Substitutions in a minibinder against limonene-1,2-epoxide hydrolase

The target is limonene-1,2-epoxide hydrolase from Gammaproteobacteria.

Target sequence: MSLDRSFFESYYATYNSEAPEALAAFYADDVLFTSAQGTSTGKEAILQTYGWLISQFEDRMTPDSILIDGNRAAIEITDVFTARADVADFMGVSLKKGEQLTLKLCGIYTVENQKITEATIYAR

Starting binder: GLSFKEQERRASREFLKRVVGYDPEPDEEGLTFDKAIRIAKARGAPHEELLEFLAVWIAEIFF

The two are predicted to dock like this:
């Protein structure tokens, strides 16, 4: 089965549903994830970060552009975090329930056997 | 590419310069996202600008 947009549409729909177990099925057990912090191996690290983020925010990723070449993809992403509650001091900044933070990200993905095996994320 | 500390320093310097007109030395040791927010707040940065920079900080830590 060749990689197409529907894979990523399902992936981001699942990401946005706040369902960690369902999201876990999109990653290879030994997925490589590269960010500004470096590279991690294994989906547990990704899911741990995801779990913390959704405990603090509604986290909604929109794939603004999806480019696919074979089993690789480049995706431009708008990621909007909405505060779930008032927080007097969140990383030095006060938040009111419903306040939003917007991240502009670009992800480079490798997909094999309908699982993400590599993901590199850039903030833009 | 740049190390996390260098990316943090550059982003913090650009934020302070853009938002409150404070231009620390490019290689200023110890400039962090946390310090940049404290300096910006002390210099009267609008809340919206603090939120935008918080988004940068989250991106650098988690993505």
């Amino acid at each position: 089965m060749s990689l197409d947009r529907s894979f990523f549409e399902s992936y981001y729909a699942t990401y946005n549903s706040e369902a960690p177990e369902a999201l876990a099925a999109f990653y290879a057990d030994d997925v490589l994830f590269t960010s500004a912090q470096g590279t991690s191996t294994g989906k547990e690290a990704i899911l741990q970060t995801y779990g913390w983020l959704i405990s603090q925010f509604e986290d909604r990723m929109t794939p603004d552009s999806i480019l696919i070449d074979g089993n690789r993809a480049a995706i431009e992403i708008t990621d909007v975090f909405t505060a779930r509650a008032d927080v007097a001091d969140f990383m030095g900044v006060s938040l009111k329930k419903g306040e939003q933070l917007t991240l502009k990200l670009c992800g480079i993905y490798t997909v094999e056997n309908q699982k993400i095996t590599e993901a590199t994320i850039y903030a833009r | 590419g740049l190390s996390f500390k260098e990316q943090e320093r550059r982003a913090s310097r650009e934020f302070l310069k853009r938002v409150v007109g404070y231009d620390p030395e490019p290689d200023e040791e110890g400039l962090t996202f946390d310090k940049a927010i404290r300096i910006a707040k002390a210099r009267g940065a609008p809340h919206e600008e603090l939120l935008e920079f918080l988004a940068v900080w989250i991106a650098e830590i988690f993505f």

Every structure and effect described here is a prediction, and none comes from a measurement.

Step 1 is A59I, in the binder's third helix, where alanine rests against the target's L103. The variant ranks lower than the start. Isoleucine keeps that contact and reaches target A123, while polar contacts shift elsewhere, with binder K41 losing its hydrogen bond to the backbone of target G92. The bulkier, branched side chain may nudge the helix out of place.

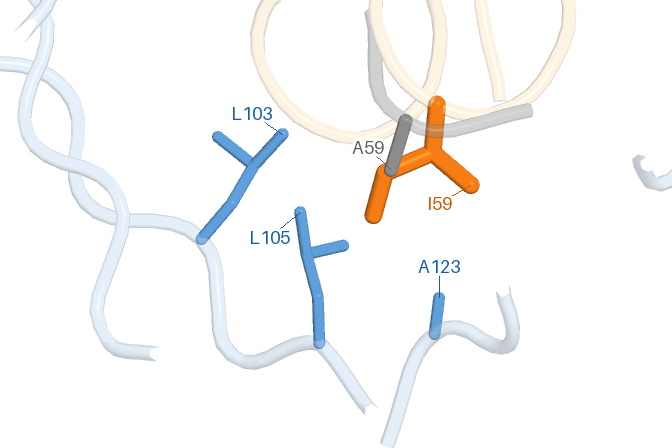
A59I, with the old side chain in gray, the new one in orange and target L103, L105 and A123 in blue. Only one of the repeated predictions is pictured each time, with dashes for its possible hydrogen bonds; only those that persist from model to model count as bonds in the text.

Step 2 pairs A59M, at the same site, with F63G at the binder's tip, where phenylalanine nestles among target L53, M61, F81, L103, L105 and I121. The result is a predicted loss. The binder can no longer be placed reliably on the target. Emptying a hydrophobic pocket is a plausible cause, though the methionine may contribute.

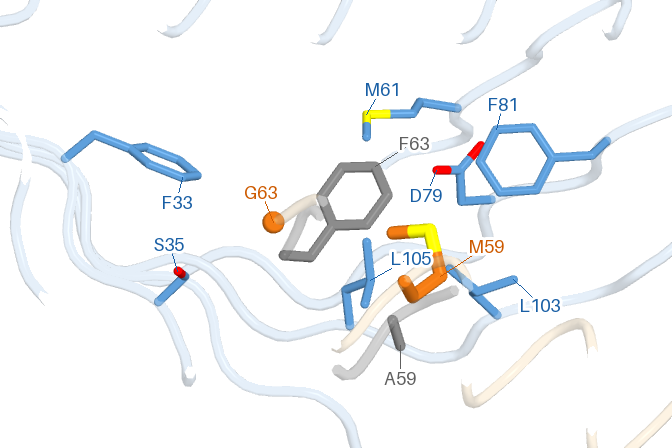
A59M and F63G laid onto the earlier design's pose, with target residues including M61, F81, L103 and L105.

Step 3 combines Q7R in the first helix with E60F in the third. The glutamine grazes target A36, and the glutamate's backbone hydrogen-bonds to target Q37. The modelled interface improves, making this the best design so far. Arginine bonds to the backbone of target A36, the Q37 bond survives, and binder W57 gains contact with target F90. Either substitution could be responsible, and both are carried forward.

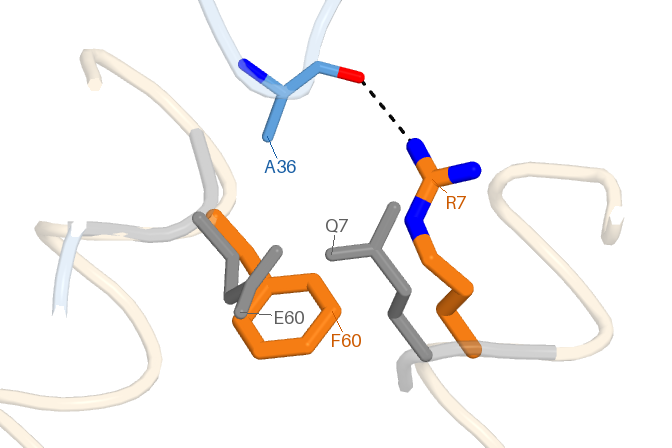
Q7R and E60F, shown with target A36.

Step 4 tries W57F in the third helix, where tryptophan lies against target W52, F90 and M91. This version is predicted to bind more weakly. Phenylalanine retains only M91, probably because its smaller ring cannot span the same patch.

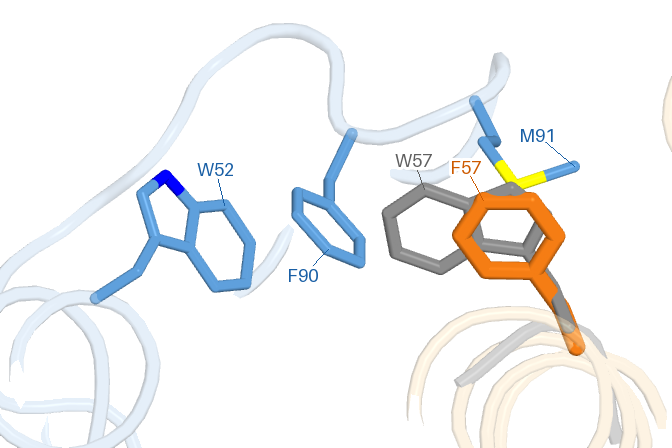
W57F beside target W52, F90 and M91.

Step 5, I61E, replaces a third-helix isoleucine that only brushes target Q37. It ranks higher and is kept. Glutamate makes just as little contact, but binder R38 now forms a salt bridge with target D89 and leans on target M91 and G92. The benefit may be indirect, or a charged group may simply suit this peripheral position better than a hydrophobic one.

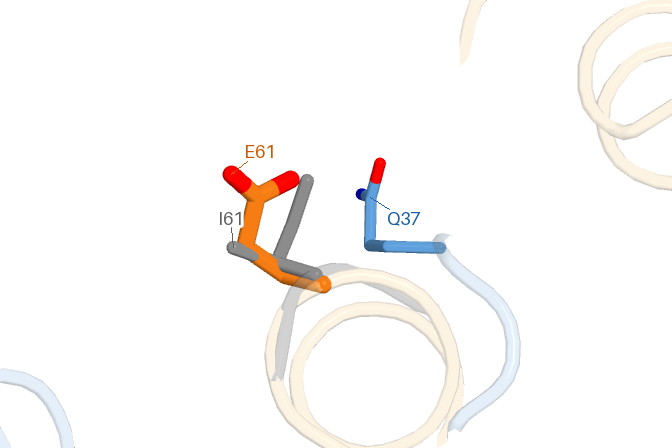
I61E near target Q37.

Step 6 is K17L, at a first-helix position with no lasting contact with the target. The ranking is essentially unchanged, so lysine stays. Leucine does not engage the target either, which probably explains the indifference.

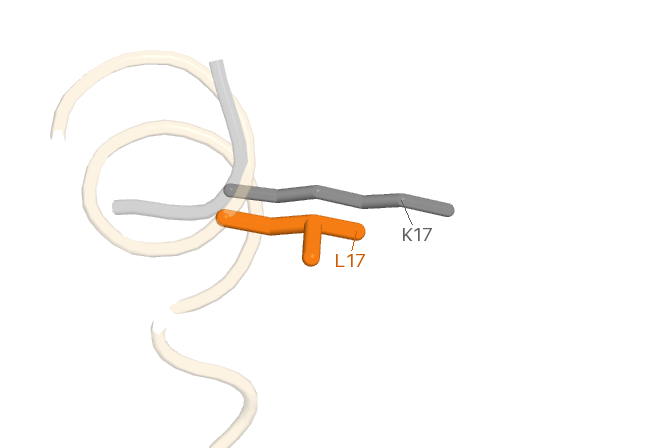
K17L, with no target residue close enough to draw.

Step 7 makes W57R, exchanging the ring that touches target W52, F90 and M91 for a long, charged side chain. This brings a predicted gain, and R57 joins the best design so far. Arginine lies along target M91 and hydrogen-bonds to its backbone. Binder F62 also gains contact with M91, while binder R38 loses its salt bridge. An arginine offers both a nonpolar stem and hydrogen-bond donors, a combination that seems to outweigh the lost aromatic contacts.

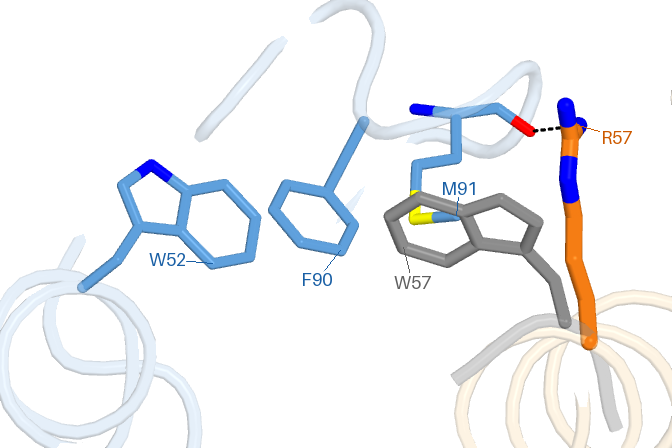
W57R with target W52, F90 and M91.

Step 8, R13K, changes a first-helix residue that has no regular partner on the target. The variant ranks about the same and is not adopted. Lysine preserves the charge and likewise stays out of the interface.

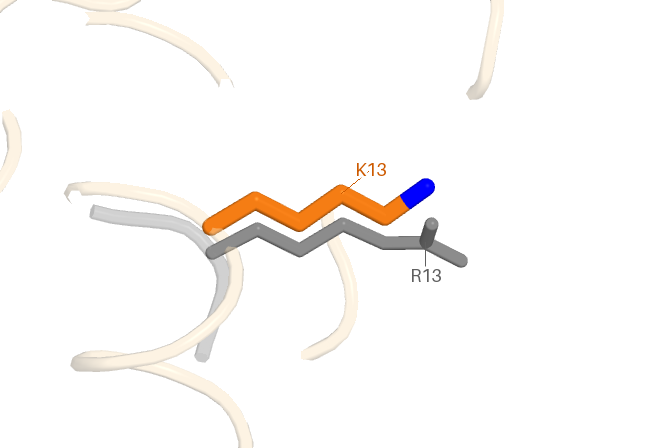
R13K, with no target residue within drawing range.

Step 9 introduces R57S and F62Q in the third helix. The arginine holds target M91, and the phenylalanine covers target T49, W52, L53 and M91. The modelled interface deteriorates sharply. Serine hardly reaches M91, glutamine keeps only W52 and L53, and binder K41 and L50 lose their contacts with target G92 and V93. Losing the arginine's hydrogen bond and putting an amide on a hydrophobic surface could both be costly.

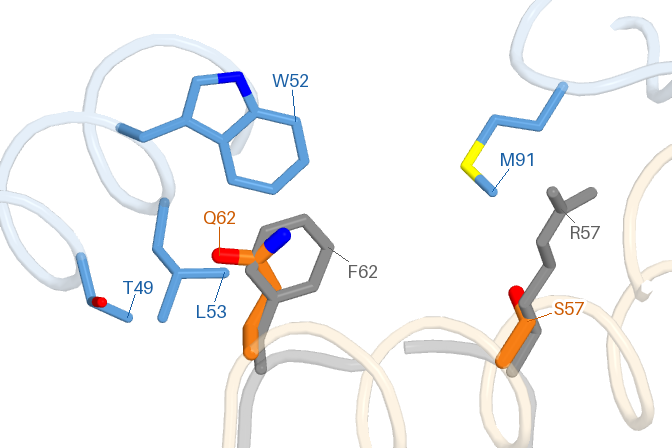
R57S and F62Q with target T49, W52, L53 and M91.

Step 10 is A55L, where a third-helix alanine sits just within reach of target L101, T102 and L103. It ranks lower. Leucine makes fuller contact with T102 and L103, but binder F62 comes away from target M91. As with A59I, added bulk facing this target strand may shift the helix, so an apparent gap is not always worth filling.

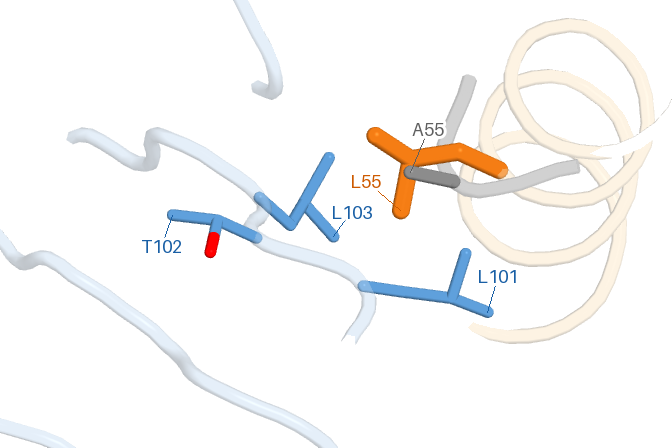
A55L facing target L101, T102 and L103.

Step 11 tests I58L in the third helix, where isoleucine contacts target F57 and F81. Predicted binding holds level, and isoleucine is retained. Leucine keeps target F81 and trades target F57 for F90, apparently exchanging one aromatic neighbour for an equally useful one.

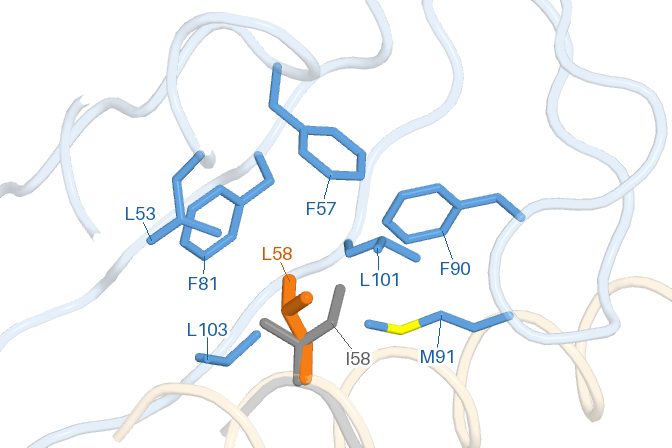
I58L among target residues including F57, F81 and F90.

Step 12 couples A55Y with F62I. The alanine skims the target strand from L101 to L103, while the phenylalanine meets target T49, W52, L53 and M91. A large predicted loss follows. Tyrosine touches target L101 and bonds to the backbone of target Q100, but isoleucine holds only W52 and L53, and binder I58, A59 and F63 all lose packing. The new hydrogen bond seems unable to offset a poorly seated helix, though the blame cannot be divided between the substitutions.

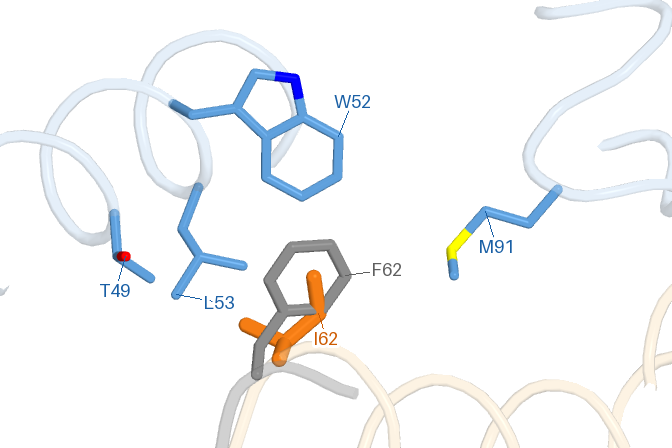
F62I with target T49, W52, L53 and M91.

Step 13, L50Y, alters the third-helix leucine that rests on target V93. The design is predicted to bind far more weakly. No dependable bound arrangement emerges, so there are no new contacts to interpret. Tyrosine may be too large or too polar for the space.

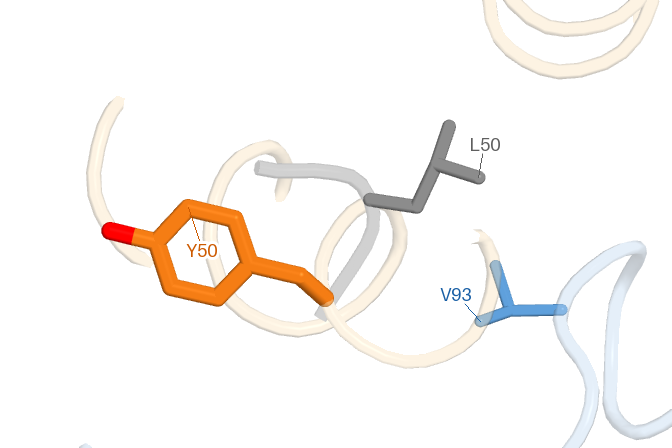
L50Y laid onto the earlier design's pose, beside target V93.

Step 14 brings together K41M in the second helix and L51I in the third. Lysine hydrogen-bonds to the backbone of target G92, and leucine touches target L101. The pair ranks far lower. Methionine now meets target D69, R72 and A73, and isoleucine meets target C106, G107, I108, T120 and Y122. These are different surfaces altogether, suggesting that the lost bond, the altered branching or both undermine the original placement.

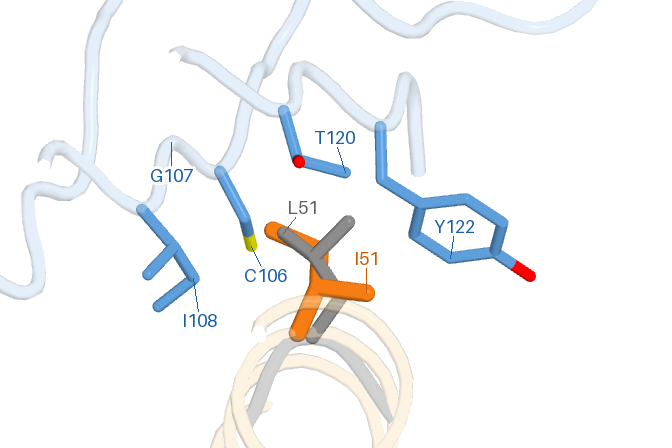
L51I with the old binder laid onto the new pose, near target C106, G107, I108, T120 and Y122.

Step 15 is I37M, in the second helix, where isoleucine lies over target G92 and V93. The modelled interface deteriorates. Methionine keeps G92 but lets go of V93, so a compact, branched side chain may fit this loop better than a flexible one.

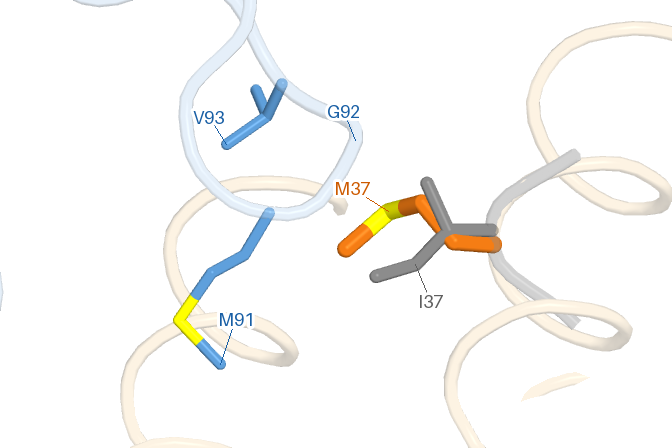
I37M beside target M91, G92 and V93.

Step 16 makes R57I, replacing the arginine that both touches target M91 and bonds to its backbone. Weaker binding is predicted. Isoleucine scarcely reaches M91, and binder F62 loses that contact too. The side chain is probably too short, and it has no hydrogen-bond donor.

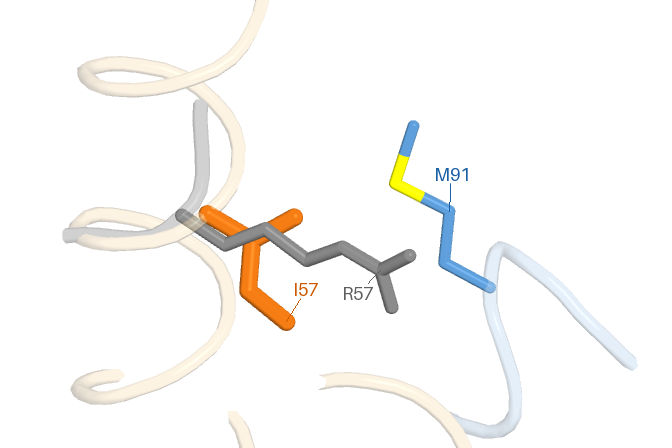
R57I next to target M91.

Step 17 combines L54M and F63W. The third-helix leucine sits among target F90, M91, V93 and L101, and the terminal phenylalanine fills the pocket lined by target L53, M61, F81, L103, L105 and I121. The variant ranks lower. Methionine keeps the same partners, whereas tryptophan retains L53 and M61 but otherwise moves to target Y15, F33, I46 and T49. This suggests the larger ring fits the original pocket poorly, although its effect is not isolated.

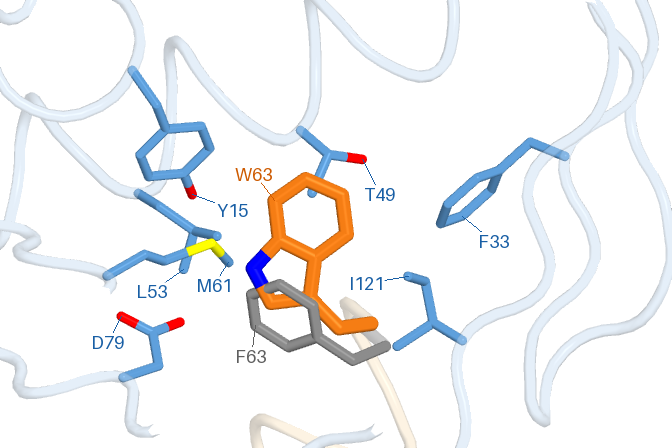
F63W among target residues including Y15, F33, T49, L53 and M61.

Step 18 tries R57F, again changing the residue bonded to the backbone of target M91. The predicted loss is large. Phenylalanine still touches M91 but cannot supply the hydrogen bond, and binder F4 and F62 lose contact with target A36 and M91, respectively. Together with the other variants here, this suggests that nonpolar contact with M91 alone is not enough.

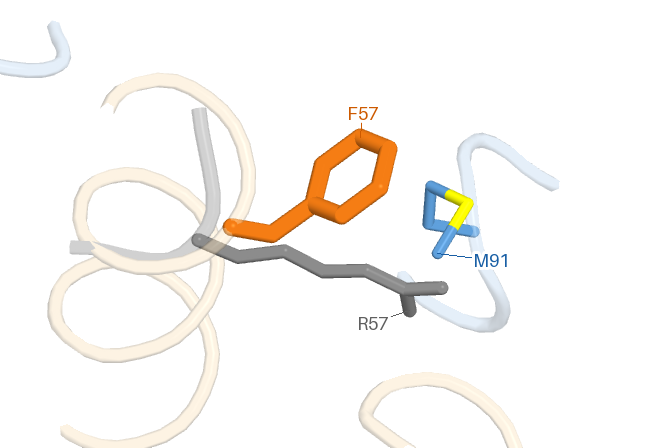
R57F next to target M91.

Step 19 is F60M, at a third-helix position that only skirts target A36 and Q37. There is no appreciable change in rank, and phenylalanine stays. Methionine is just as loosely engaged, so an aromatic ring appears unnecessary here.

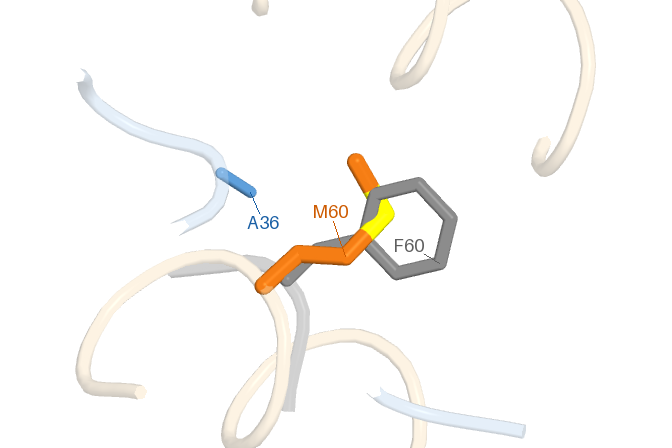
F60M near target A36.

The best design overall is the one from step 7, carrying Q7R, W57R, E60F and I61E. It ranks far higher than the start, and its interface is predicted with confidence.

Final binder: GLSFKERERRASREFLKRVVGYDPEPDEEGLTFDKAIRIAKARGAPHEELLEFLAVRIAFEFF

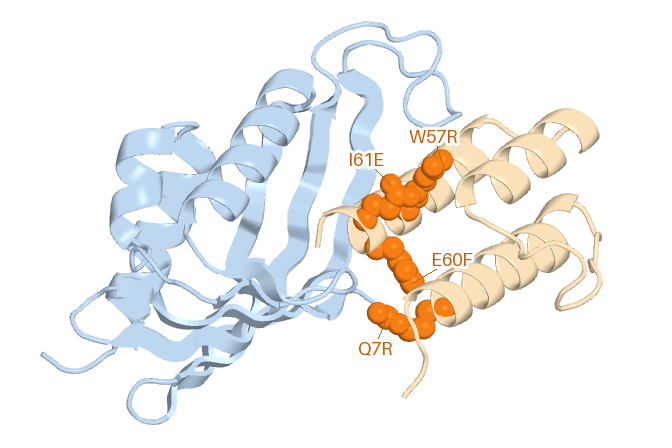
The whole final complex, with the target in pale blue, the binder in pale orange and side chains that differ from the start as orange spheres.

For this target, the predictions favor a helix with a hydrophobic face that ends in a pair of phenylalanines. Binder F63 occupies the pocket around target M61, F81 and L105, while binder F62 covers target T49, W52, L53 and M91. Every variant that changes either ring ranks lower, though always with a second substitution present. Medium aliphatic side chains at binder positions 50, 51, 54 and 58 continue the face, with leucine or isoleucine acceptable at 58. Alanine is preferred at 55 and 59, opposite the target strand bearing L103.

Around that core, the predictions favor side chains that can reach the target's backbone, most clearly binder R57 at target M91. Binder K41 bonds to the same loop at G92, and binder I37 covers target G92 and V93. Binder F4, against target A36 and Q37, and binder H47, bonded to target E99, also take part but are untested. At the edge, glutamate is preferred to isoleucine at binder position 61. The changes to avoid are extra bulk at binder positions 50, 55 and 59, methionine at 37, and a short or purely hydrophobic side chain at 57.